In this modelled complex, the binder covers a mostly helical patch of its target where greasy side chains lie beside tryptophans and histidines, with acidic residues and a short polar loop close by. The target is a putative antitoxin component of a toxin-antitoxin system, a TIGR02293-family protein from Burkholderiaceae, and the sequence shown may be one domain of it. Antitoxins of this kind hold a partner toxin in check. The binder is an antibody Fv, made of a VH and a VL domain. Nothing here has been tested at the bench: the structures and every effect on binding are a model's predictions.

Target sequence: MPAMEKHSATARKAPQALRARAGSRAAAKPARRAAPAAAVSTIHLFDFPRVYQASGMERISVIRHGVSARDVGEMAARMKTSQDELIRRLGLKRTTVARKSQSASKLSSEQSERMVGLSKLIGQVQTIVEQSGEPKGFDAAEWLEHWLSHPNSALGGALPADFLDTIEGQELLGTLISQMQSGAYA

Starting binder: VH: QVQLVQSGAEVKKPGASVKVSCKASGYVIFFYHINWVRQAPGQGLEWMGWISLGIEKTNYAQKVQGRVTMTADTSTSTAYMDLRSLRSDDTAVYYCARDLLFRNPYVGTGMSVWGQGTTVTVSS VL: DIVMTQTPLSLSVTPGQPASISCKSSQSLLDSDGDNLLYWYLQKPGQPPQLLIYEASNRYSGVPDRFSGSGSGTDFTLKISRVEAEDVGIYYCMQTVDSSSTFGQGTKVEIK

A model of the two together, with the target as the first chain:
Amino acid sequence: MPAMEKHSATARKAPQALRARAGSRAAAKPARRAAPAAAVSTIHLFDFPRVYQASGMERISVIRHGVSARDVGEMAARMKTSQDELIRRLGLKRTTVARKSQSASKLSSEQSERMVGLSKLIGQVQTIVEQSGEPKGFDAAEWLEHWLSHPNSALGGALPADFLDTIEGQELLGTLISQMQSGAYA
Amino acid sequence: QVQLVQSGAEVKKPGASVKVSCKASGYVIFFYHINWVRQAPGQGLEWMGWISLGIEKTNYAQKVQGRVTMTADTSTSTAYMDLRSLRSDDTAVYYCARDLLFRNPYVGTGMSVWGQGTTVTVSS
Amino acid sequence: DIVMTQTPLSLSVTPGQPASISCKSSQSLLDSDGDNLLYWYLQKPGQPPQLLIYEASNRYSGVPDRFSGSGSGTDFTLKISRVEAEDVGIYYCMQTVDSSSTFGQGTKVEIK
Repeated sequence: MPAMEKHSATARKAPQALRARAGSRAAAKPARRAAPAAAVSTIHLFDFPRVYQASGMERISVIRHGVSARDVGEMAARMKTSQDELIRRLGLKRTTVARKSQSASKLSSEQSERMVGLSKLIGQVQTIVEQSGEPKGFDAAEWLEHWLSHPNSALGGALPADFLDTIEGQELLGTLISQMQSGAYA
Repeated sequence: QVQLVQSGAEVKKPGASVKVSCKASGYVIFFYHINWVRQAPGQGLEWMGWISLGIEKTNYAQKVQGRVTMTADTSTSTAYMDLRSLRSDDTAVYYCARDLLFRNPYVGTGMSVWGQGTTVTVSS
Repeated sequence: DIVMTQTPLSLSVTPGQPASISCKSSQSLLDSDGDNLLYWYLQKPGQPPQLLIYEASNRYSGVPDRFSGSGSGTDFTLKISRVEAEDVGIYYCMQTVDSSSTFGQGTKVEIK
């Protein structure tokens, strides 16, 4: 498929979930000329199950596009915690979040990755609960906040929240949550 | 579907202990409270406490505080209620019950799924 | 402990007629989100209790629409618009506001 012939010196991004119904070949043309980043936005950060169930490429697209700094406050509100506490847990800088929130600008891709990873953890919890019965009254973001804030015996008494500031730590927490679903929790 | 199945009837003497089991199926017990509620013959319902595996906490009714231990084993999906230093007024049917899901694991919501009950008789 | 007081304690109803049960708490049952943490259960003869109403006014899945809950704060009501034979049993209200739960004394509903 010679799609990239002088296609784009800057790289190839799968547009992006152009979806069978929404269009990707014909369509679009293309815009093909040079519009990949602006055309990518099919995953909303707060659609937690969708973020969790998305492919790695889809999450990478969101991370590269950037998460709005104002989303830090919205995430904290969803989790029923303070923005300052969330900033600390994710290893963000308070002054950076404040400045970028004022200017309606985006977090760096490193900072955005930690926000997307947190959204993914919430989505994991939500997905498990939806598969196991009645989800009425359940709030996965609030539940996860409580879980993060309490010593965990599988972590030797450490707080899971202390692992949110790195991607490796977030992956460890995802593995721990998966083990709870399977009954392999030790 | 979602089901709680309890262990069989027990007859005990005053001063003994009883441990009632509650086996859950059809859901992941880690994300729910399991409550214990008892009912003495001819009497109303009395909440005894709950266990939340997610936050590794138990919460006991004041009346039984110090005499009850609630535990659970996620690998077998089974909750347990151990009541010690039994007295004749502990004679009751003991129910386990699962809460509705909700946002705050420190607060009960409502017991949507109930076990069949376990009769415990304490007599000399 | 929050005391839950039900009235009446016993109710005899002609089939097809309405029934109403009051539940009063010694303290407000509103949580910080404005939800009333009040629940209604029916215990039919020989059976475990079953959930009817959660958070004062919401019918649990599968509960007929002839059951409705209302009230806020300290005063709550369960209504059955037309009592049927299968509605016989003992009705309990319950609160979950403080770290413990307490039930009302129960209201026995019979068909006359």

Residues are numbered sequentially along each chain, so antibody positions may differ from standard schemes.

In the starting complex VH does most of the work. From CDR-H1, V28 packs against target Q181, F30 against W143 and M180, and F31 against V125, I128, V129 and W143. From CDR-H2, I55 meets H146, while the side chain of E56 hydrogen-bonds to S153, including its backbone. In CDR-H3, R98 forms a salt bridge with E134, P105 packs on H146, and Y106 packs on H146 and H150 and hydrogen-bonds to H150. VL adds a salt bridge from D33 to K80 and a hydrogen bond from Y60 to E134. This design is the first reference.

The first mutant carries VH I29L, a swap in CDR-H1 between two greasy residues of equal size but different branching. I29 has no steady contact with the target. The mutant outperforms the reference in silico, so I29L is kept. L29 also touches nothing on the target, but nearby VH Y32 now hydrogen-bonds to S132, the backbone of G54 bonds to W147, and E56 packs on N152. The benefit is probably indirect, through a small change in how the loops sit.

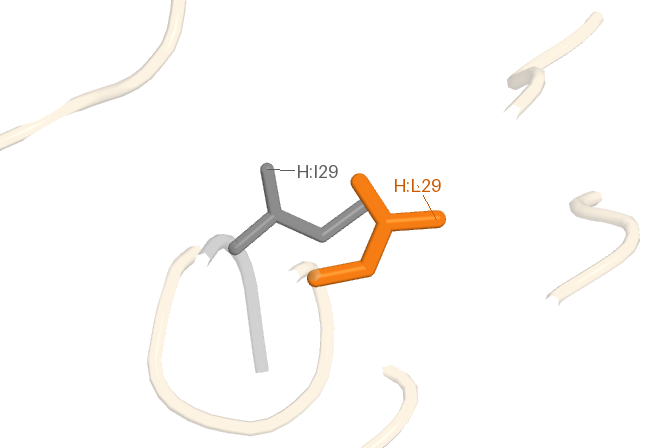
VH I29L, with the old side chain in gray and the new one in orange; target residues are blue in these close-ups, but none lies close enough to be drawn here. The close-ups each come from a single predicted structure, whose polar contacts are dashed; only those that persist from model to model count as bonds in the text.

The next mutant combines VH G54A in CDR-H2 with VH L100I in CDR-H3. G54 offers only its backbone, bonded to target W147, while L100 packs on P135. Computed binding goes up clearly, and both swaps join the reference. A54 keeps the backbone bond and adds a methyl group that packs on W143. I100 gives up P135 and only grazes E134. The new contact with the tryptophan is a plausible source of the gain, but the two swaps were not separated.

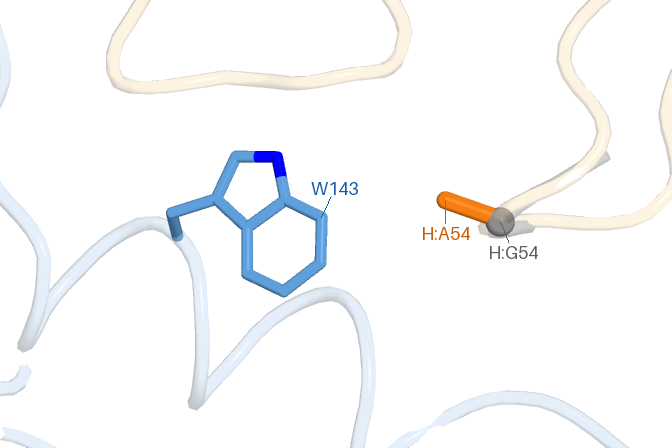
VH G54A beside target W143.

VH N104T replaces an amide with a smaller hydroxyl-bearing side chain in CDR-H3, where N104 packs on target H146. The result is a predicted loss, and the reference stands. T104 still packs on H146, so the direct contact does not explain the drop. The binding arrangement shifts, however: VH L101 loses its packing on V129 and its backbone bond to E134, and Y32 trades S132 for the backbone of E134. The weaker hold of L101 may be the cost.

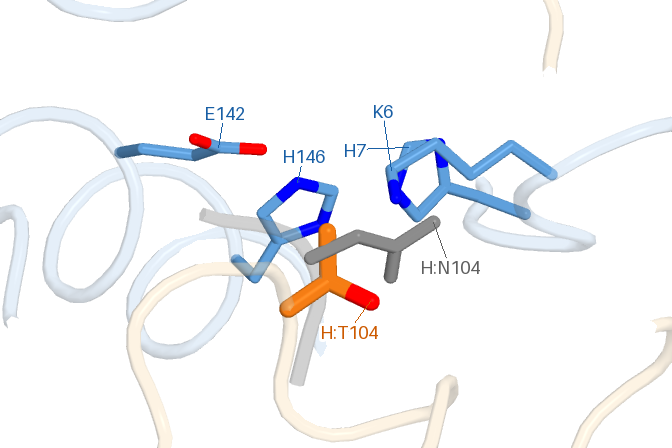
VH N104T, with the reference binder laid onto the mutant complex, near target K6, H7, E142 and H146.

VH Y106R puts a long, positively charged side chain in CDR-H3 where Y106 hydrogen-bonds to target H150. Predicted binding is essentially unchanged, and the swap is not kept. R106 finds no steady partner. As the complex resettles, VH F31 gains V129 and a backbone bond to W143, and I55 gains H146, while L101 loses V129 and its bond to E134, and Y32 loses S132. Gains and losses may roughly cancel.

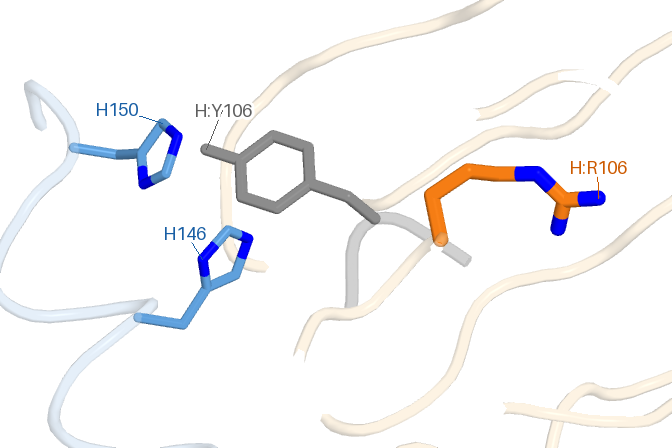
VH Y106R near target H146 and H150.

VH I100K exchanges a greasy residue for a positively charged one. In the reference, I100 makes only light contact with target E134. The mutant underperforms in silico, and isoleucine stays. K100 reaches the backbone of K136 with a hydrogen bond, and VL Y60 regains a bond to E134, but VH E56 no longer packs on N152 and S153, and L101 loses its backbone bond to E134. Placing one lysine close to another may also be unfavorable, since like charges repel.

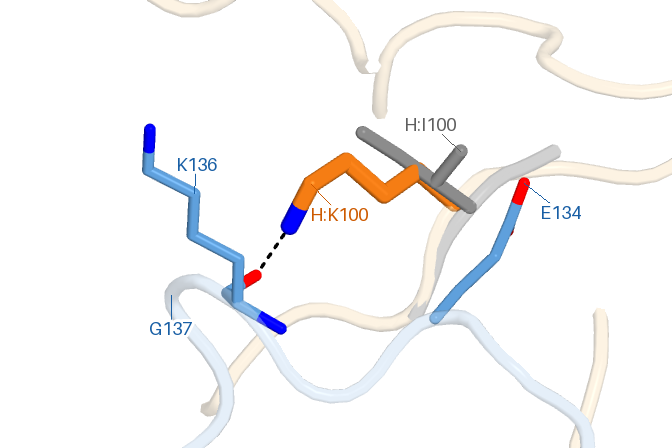
VH I100K near target E134, K136 and G137.

In VH P105V, a rigid ring gives way to a branched, greasy side chain near the tip of CDR-H3. P105 packs on both W143 and H146 of the target. This swap is predicted to diminish binding by a large margin, and proline is retained. V105 keeps H146 but loses W143. Around it the loop rearranges, with L101 moving from V129 and F138 to G137 and F102 packing on F138. Valine is greasy too, so the likelier problem is the lost contact with the tryptophan, not a change in polarity.

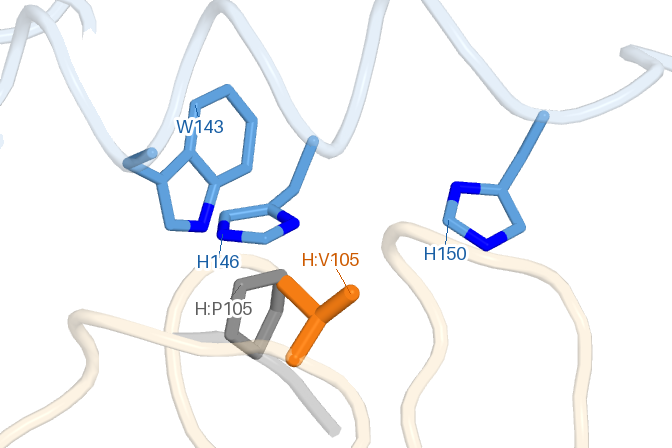
VH P105V near target W143, H146 and H150.

Two neighboring CDR-H3 positions change in VH L101V plus F102I. L101 packs on target V129 and F138 and bonds through its backbone to E134, whereas F102 only skims F138 and W143. Computed binding goes down, and neither swap is carried forward. I102 does pack on F138 and W143, but V101 has slight contact with K136 and G137 alone, and VH R103 loses its salt bridge with E142. Shorter valine may fill the greasy site less well, though the pair cannot be untangled.

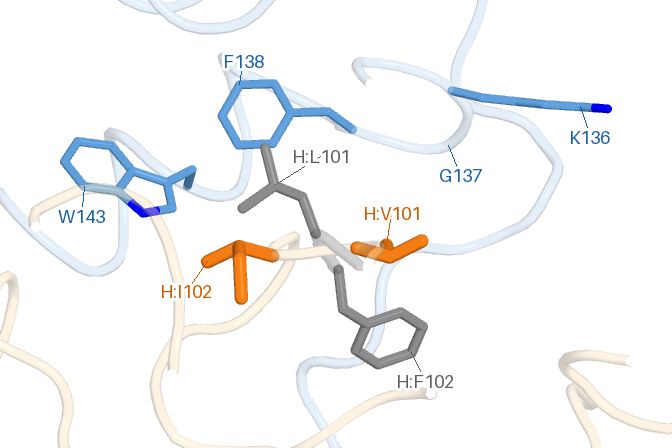
VH L101V and F102I, with the reference binder laid onto the mutant complex, near target K136, G137, F138 and W143.

VH G26M places a long, flexible side chain at the start of CDR-H1, where G26 has no steady contact with the target. The outcome is a predicted loss, so glycine remains. M26 makes no steady contact either, and the only recorded change is that V28 stops packing on target Q181. The added bulk may disturb the loop, but the contacts give only a partial explanation.

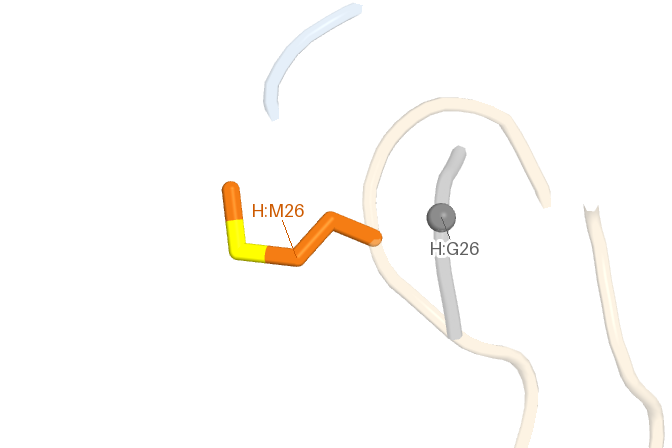
VH G26M, with the reference binder laid onto the mutant complex; no target residue is close enough to be drawn.

The next mutant spans both chains, with VH F102R in CDR-H3 and VL D33F in CDR-L1. F102 only brushes target F138 and W143; D33 forms a salt bridge with K80 but also sits near the like charge of E142. The double mutant underperforms the reference, and both swaps are dropped. R102 packs on G137 and hydrogen-bonds to its backbone, while F33 has little contact with K80 or E142. Losing the salt bridge is one possible cost, but neither swap can be blamed alone.

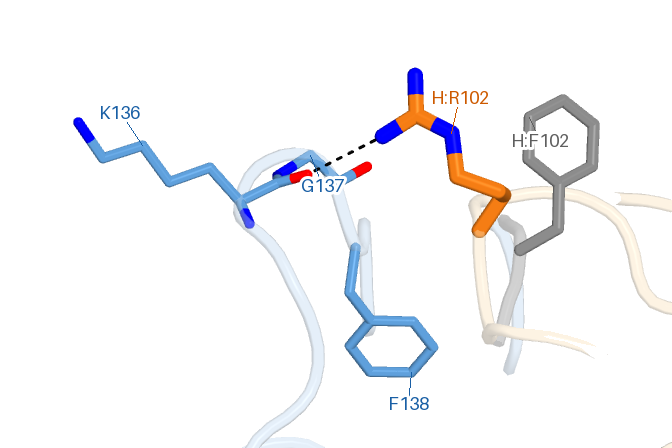
VH F102R near target K136, G137 and F138.

VH I100L is paired with VL D98S, in CDR-H3 and CDR-L3. I100 lightly touches target E134, and D98 has no steady contact. The mutant is predicted to bind about as well as the reference, which therefore stays as it is. Neither new side chain gains a steady contact. Elsewhere, VH R98 loses its salt bridge with E134 and L101 its backbone bond to the same residue, so the contacts do not show why binding holds level.

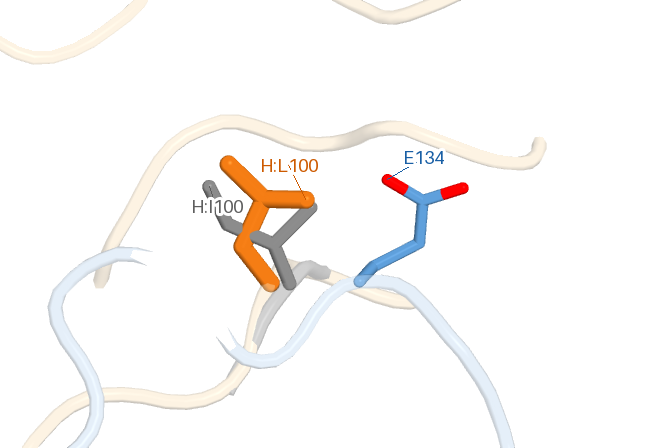
VH I100L near target E134.

VH Y32I removes both an aromatic ring and a hydroxyl from CDR-H1, where Y32 hydrogen-bonds to target S132. This swap is predicted to diminish binding, and tyrosine is kept. I32 has no steady contact, and the binding arrangement shifts. A purely greasy side chain cannot replace the lost hydrogen bond, which probably accounts for at least part of the drop.

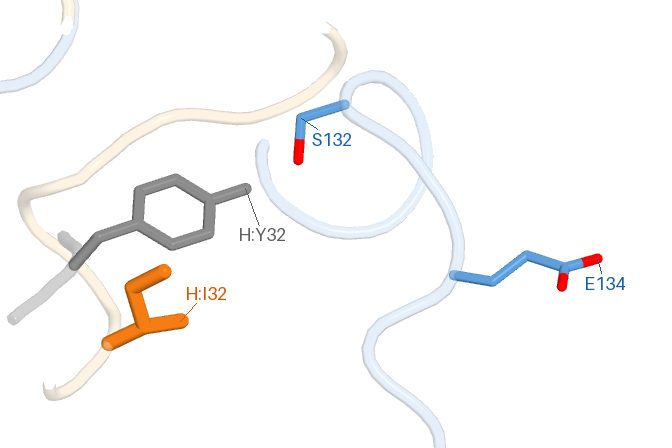
VH Y32I near target S132 and E134.

VH F31Y and S112H are tried together. F31, in CDR-H1, packs on target V125, I128, W143 and Q181; S112, late in CDR-H3, has no steady contact. Computed binding goes down, and the reference keeps both original residues. Y31 still packs on I128, W143 and Q181 but loses V125, and H112 touches nothing on the target. The added hydroxyl may sit poorly among greasy neighbors, although the histidine could also contribute.

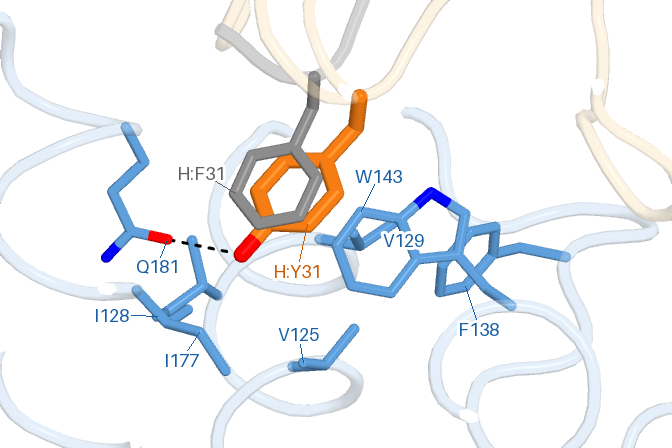
VH F31Y near target V125, I128, V129, F138, W143, I177 and Q181.

VH Y32L returns to the tyrosine that hydrogen-bonds to target S132, this time with leucine. Again there is a predicted loss, and Y32 stays. L32 has no steady contact, and the backbone bond from L101 to E134 disappears as well. Leucine, like isoleucine, is greasy but cannot make tyrosine's hydrogen bond, so the missing polar group is a reasonable common cause.

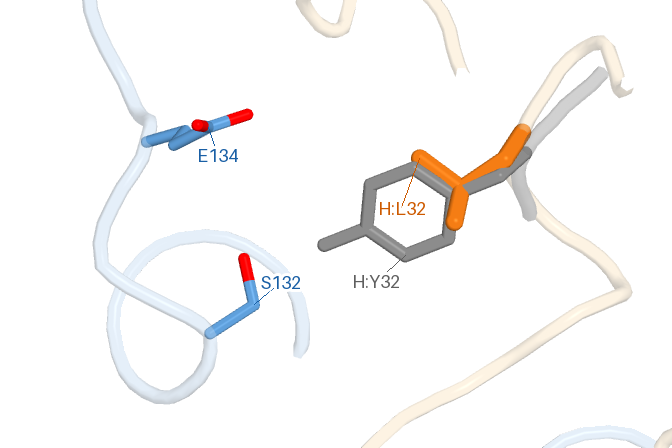
VH Y32L near target S132 and E134.

VH R103Y trades a positive charge for an aromatic ring in CDR-H3. R103 packs on target D139 and E142, forms a salt bridge with E142, and shares a backbone-to-backbone hydrogen bond with W143. The mutant underperforms in silico by a wide margin, and arginine is retained. Y103 makes only slight contact with W143 and H146, while L101 and Y32 lose bonds to E134 and S132. Neutral tyrosine cannot replace the charge pairing with E142, a likely major part of the loss.

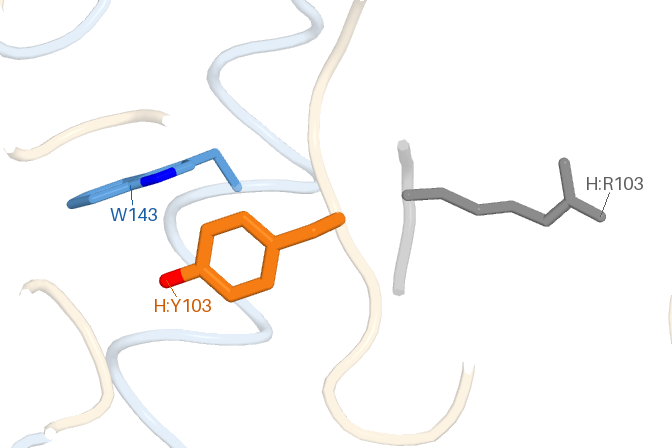
VH R103Y, with the reference binder laid onto the mutant complex, near target W143.

VH L101R sets a long, charged side chain where L101 packs on target V129 and F138 and its backbone bonds to E134. Computed binding falls sharply, and leucine stays in the reference. R101 packs on G137 and F138 and hydrogen-bonds to the backbone of G137, but V129 is lost. Y32 moves from S132 to the backbone of E134, and A54 loses its backbone bond to W147. A charge probably fits this greasy spot poorly.

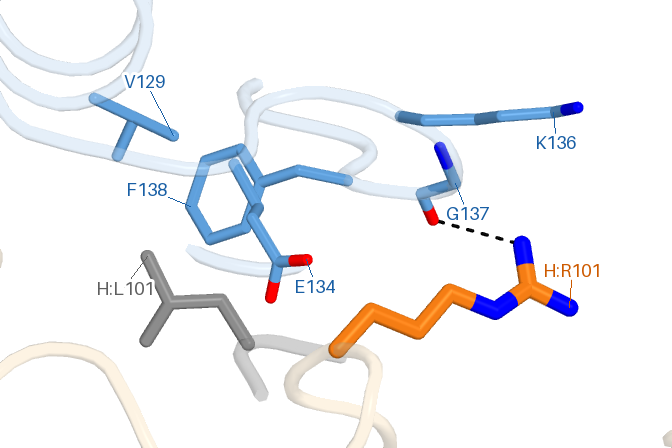
VH L101R near target V129, E134, K136, G137 and F138.

VH F30D is combined with Y106H. F30, in CDR-H1, packs on target M180; Y106, in CDR-H3, hydrogen-bonds to H150. The double mutant shows a large predicted loss, and neither swap is kept. D30 still touches M180 and gains a hydrogen bond to Y185, while H106 packs on H146 and H150. Yet R103 loses its salt bridge with E142, and L101 its backbone bond to E134. An acid may suit the greasy neighborhood of M180 badly, but the share of each swap is unknown.

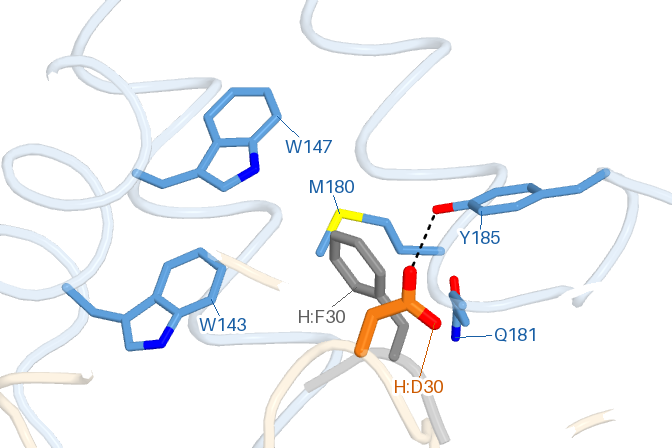
VH F30D near target W143, W147, M180, Q181 and Y185.

VH Y106D places a short, negatively charged side chain at the position where Y106 hydrogen-bonds to target H150. The mutant is predicted to boost binding, and D106 enters the reference. The hydrogen bond to H150 survives even though the binding arrangement shifts. Histidine can carry a positive charge, so an acid may be a better partner for it than a neutral tyrosine. Arginine at this position, by contrast, found no steady contact.

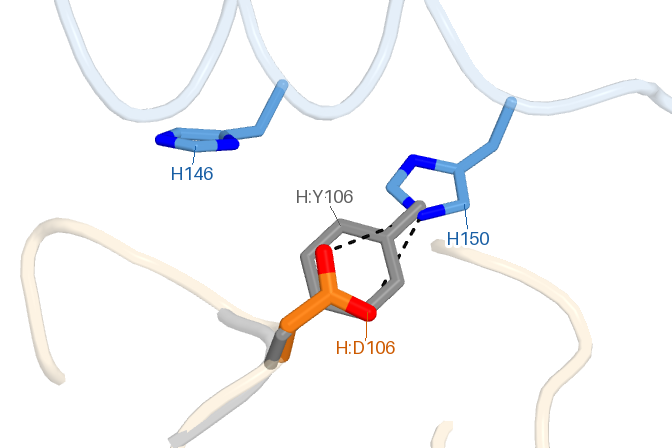
VH Y106D, with the reference binder laid onto the mutant complex, near target H146 and H150.

The overall best design is thus the starting binder with I29L, G54A, L100I and Y106D, all in VH. It is predicted to bind far better than the start.

Best design: VH: QVQLVQSGAEVKKPGASVKVSCKASGYVLFFYHINWVRQAPGQGLEWMGWISLAIEKTNYAQKVQGRVTMTADTSTSTAYMDLRSLRSDDTAVYYCARDILFRNPDVGTGMSVWGQGTTVTVSS VL: DIVMTQTPLSLSVTPGQPASISCKSSQSLLDSDGDNLLYWYLQKPGQPPQLLIYEASNRYSGVPDRFSGSGSGTDFTLKISRVEAEDVGIYYCMQTVDSSSTFGQGTKVEIK

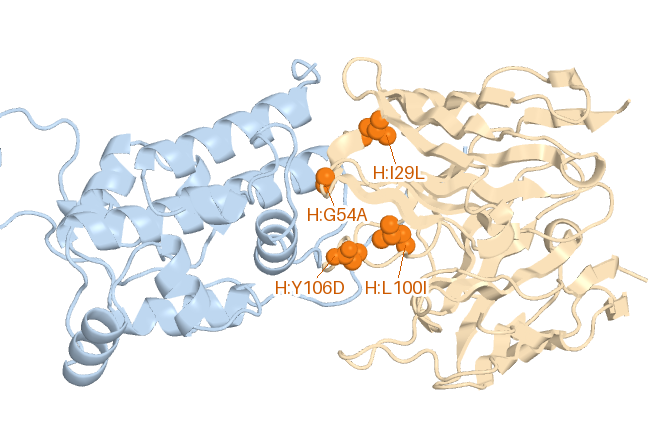
The whole final complex, with the target in pale blue, the binder in pale orange, and the side chains that differ from the start as orange spheres.

What the predictions favor is a VH-led interface with greasy contacts at its center and well-placed polar groups around them. In CDR-H1, F31 belongs against target V125, I128 and W143, and F30 against M180. Their polar replacements coincided with losses, though always alongside a second swap. Position 32 favors tyrosine, which hydrogen-bonds to E134 in the final complex; isoleucine and leucine both fared worse. Residues off the interface matter too: leucine helps at 29, while methionine at 26 hurts.

In CDR-H2, a small alanine at 54 can pack on W143 while its backbone bonds to W147, although its benefit was never separated from that of L100I. E56 was not varied, but its bonds to S153 argue for keeping it.

CDR-H3 is the most sensitive region. Position 101 wants a greasy side chain for V129 and F138, and arginine there is very costly. Position 103 wants arginine near acidic E142, and 105 wants proline against W143 and H146. Asparagine is preferred to threonine at 104, for reasons the contacts leave unclear. At 100, lysine is best avoided near K136, whereas isoleucine and leucine appear similar, with the caveat that leucine was tried alongside a VL swap. At 106, aspartate facing H150 is favored, arginine is neutral, and histidine came with a large loss that F30D may have caused.

VL offers less guidance. Its D33 lies near the like charge of E142 in the final complex, but the only replacement tried, phenylalanine, came with another swap, so the best residue there remains open.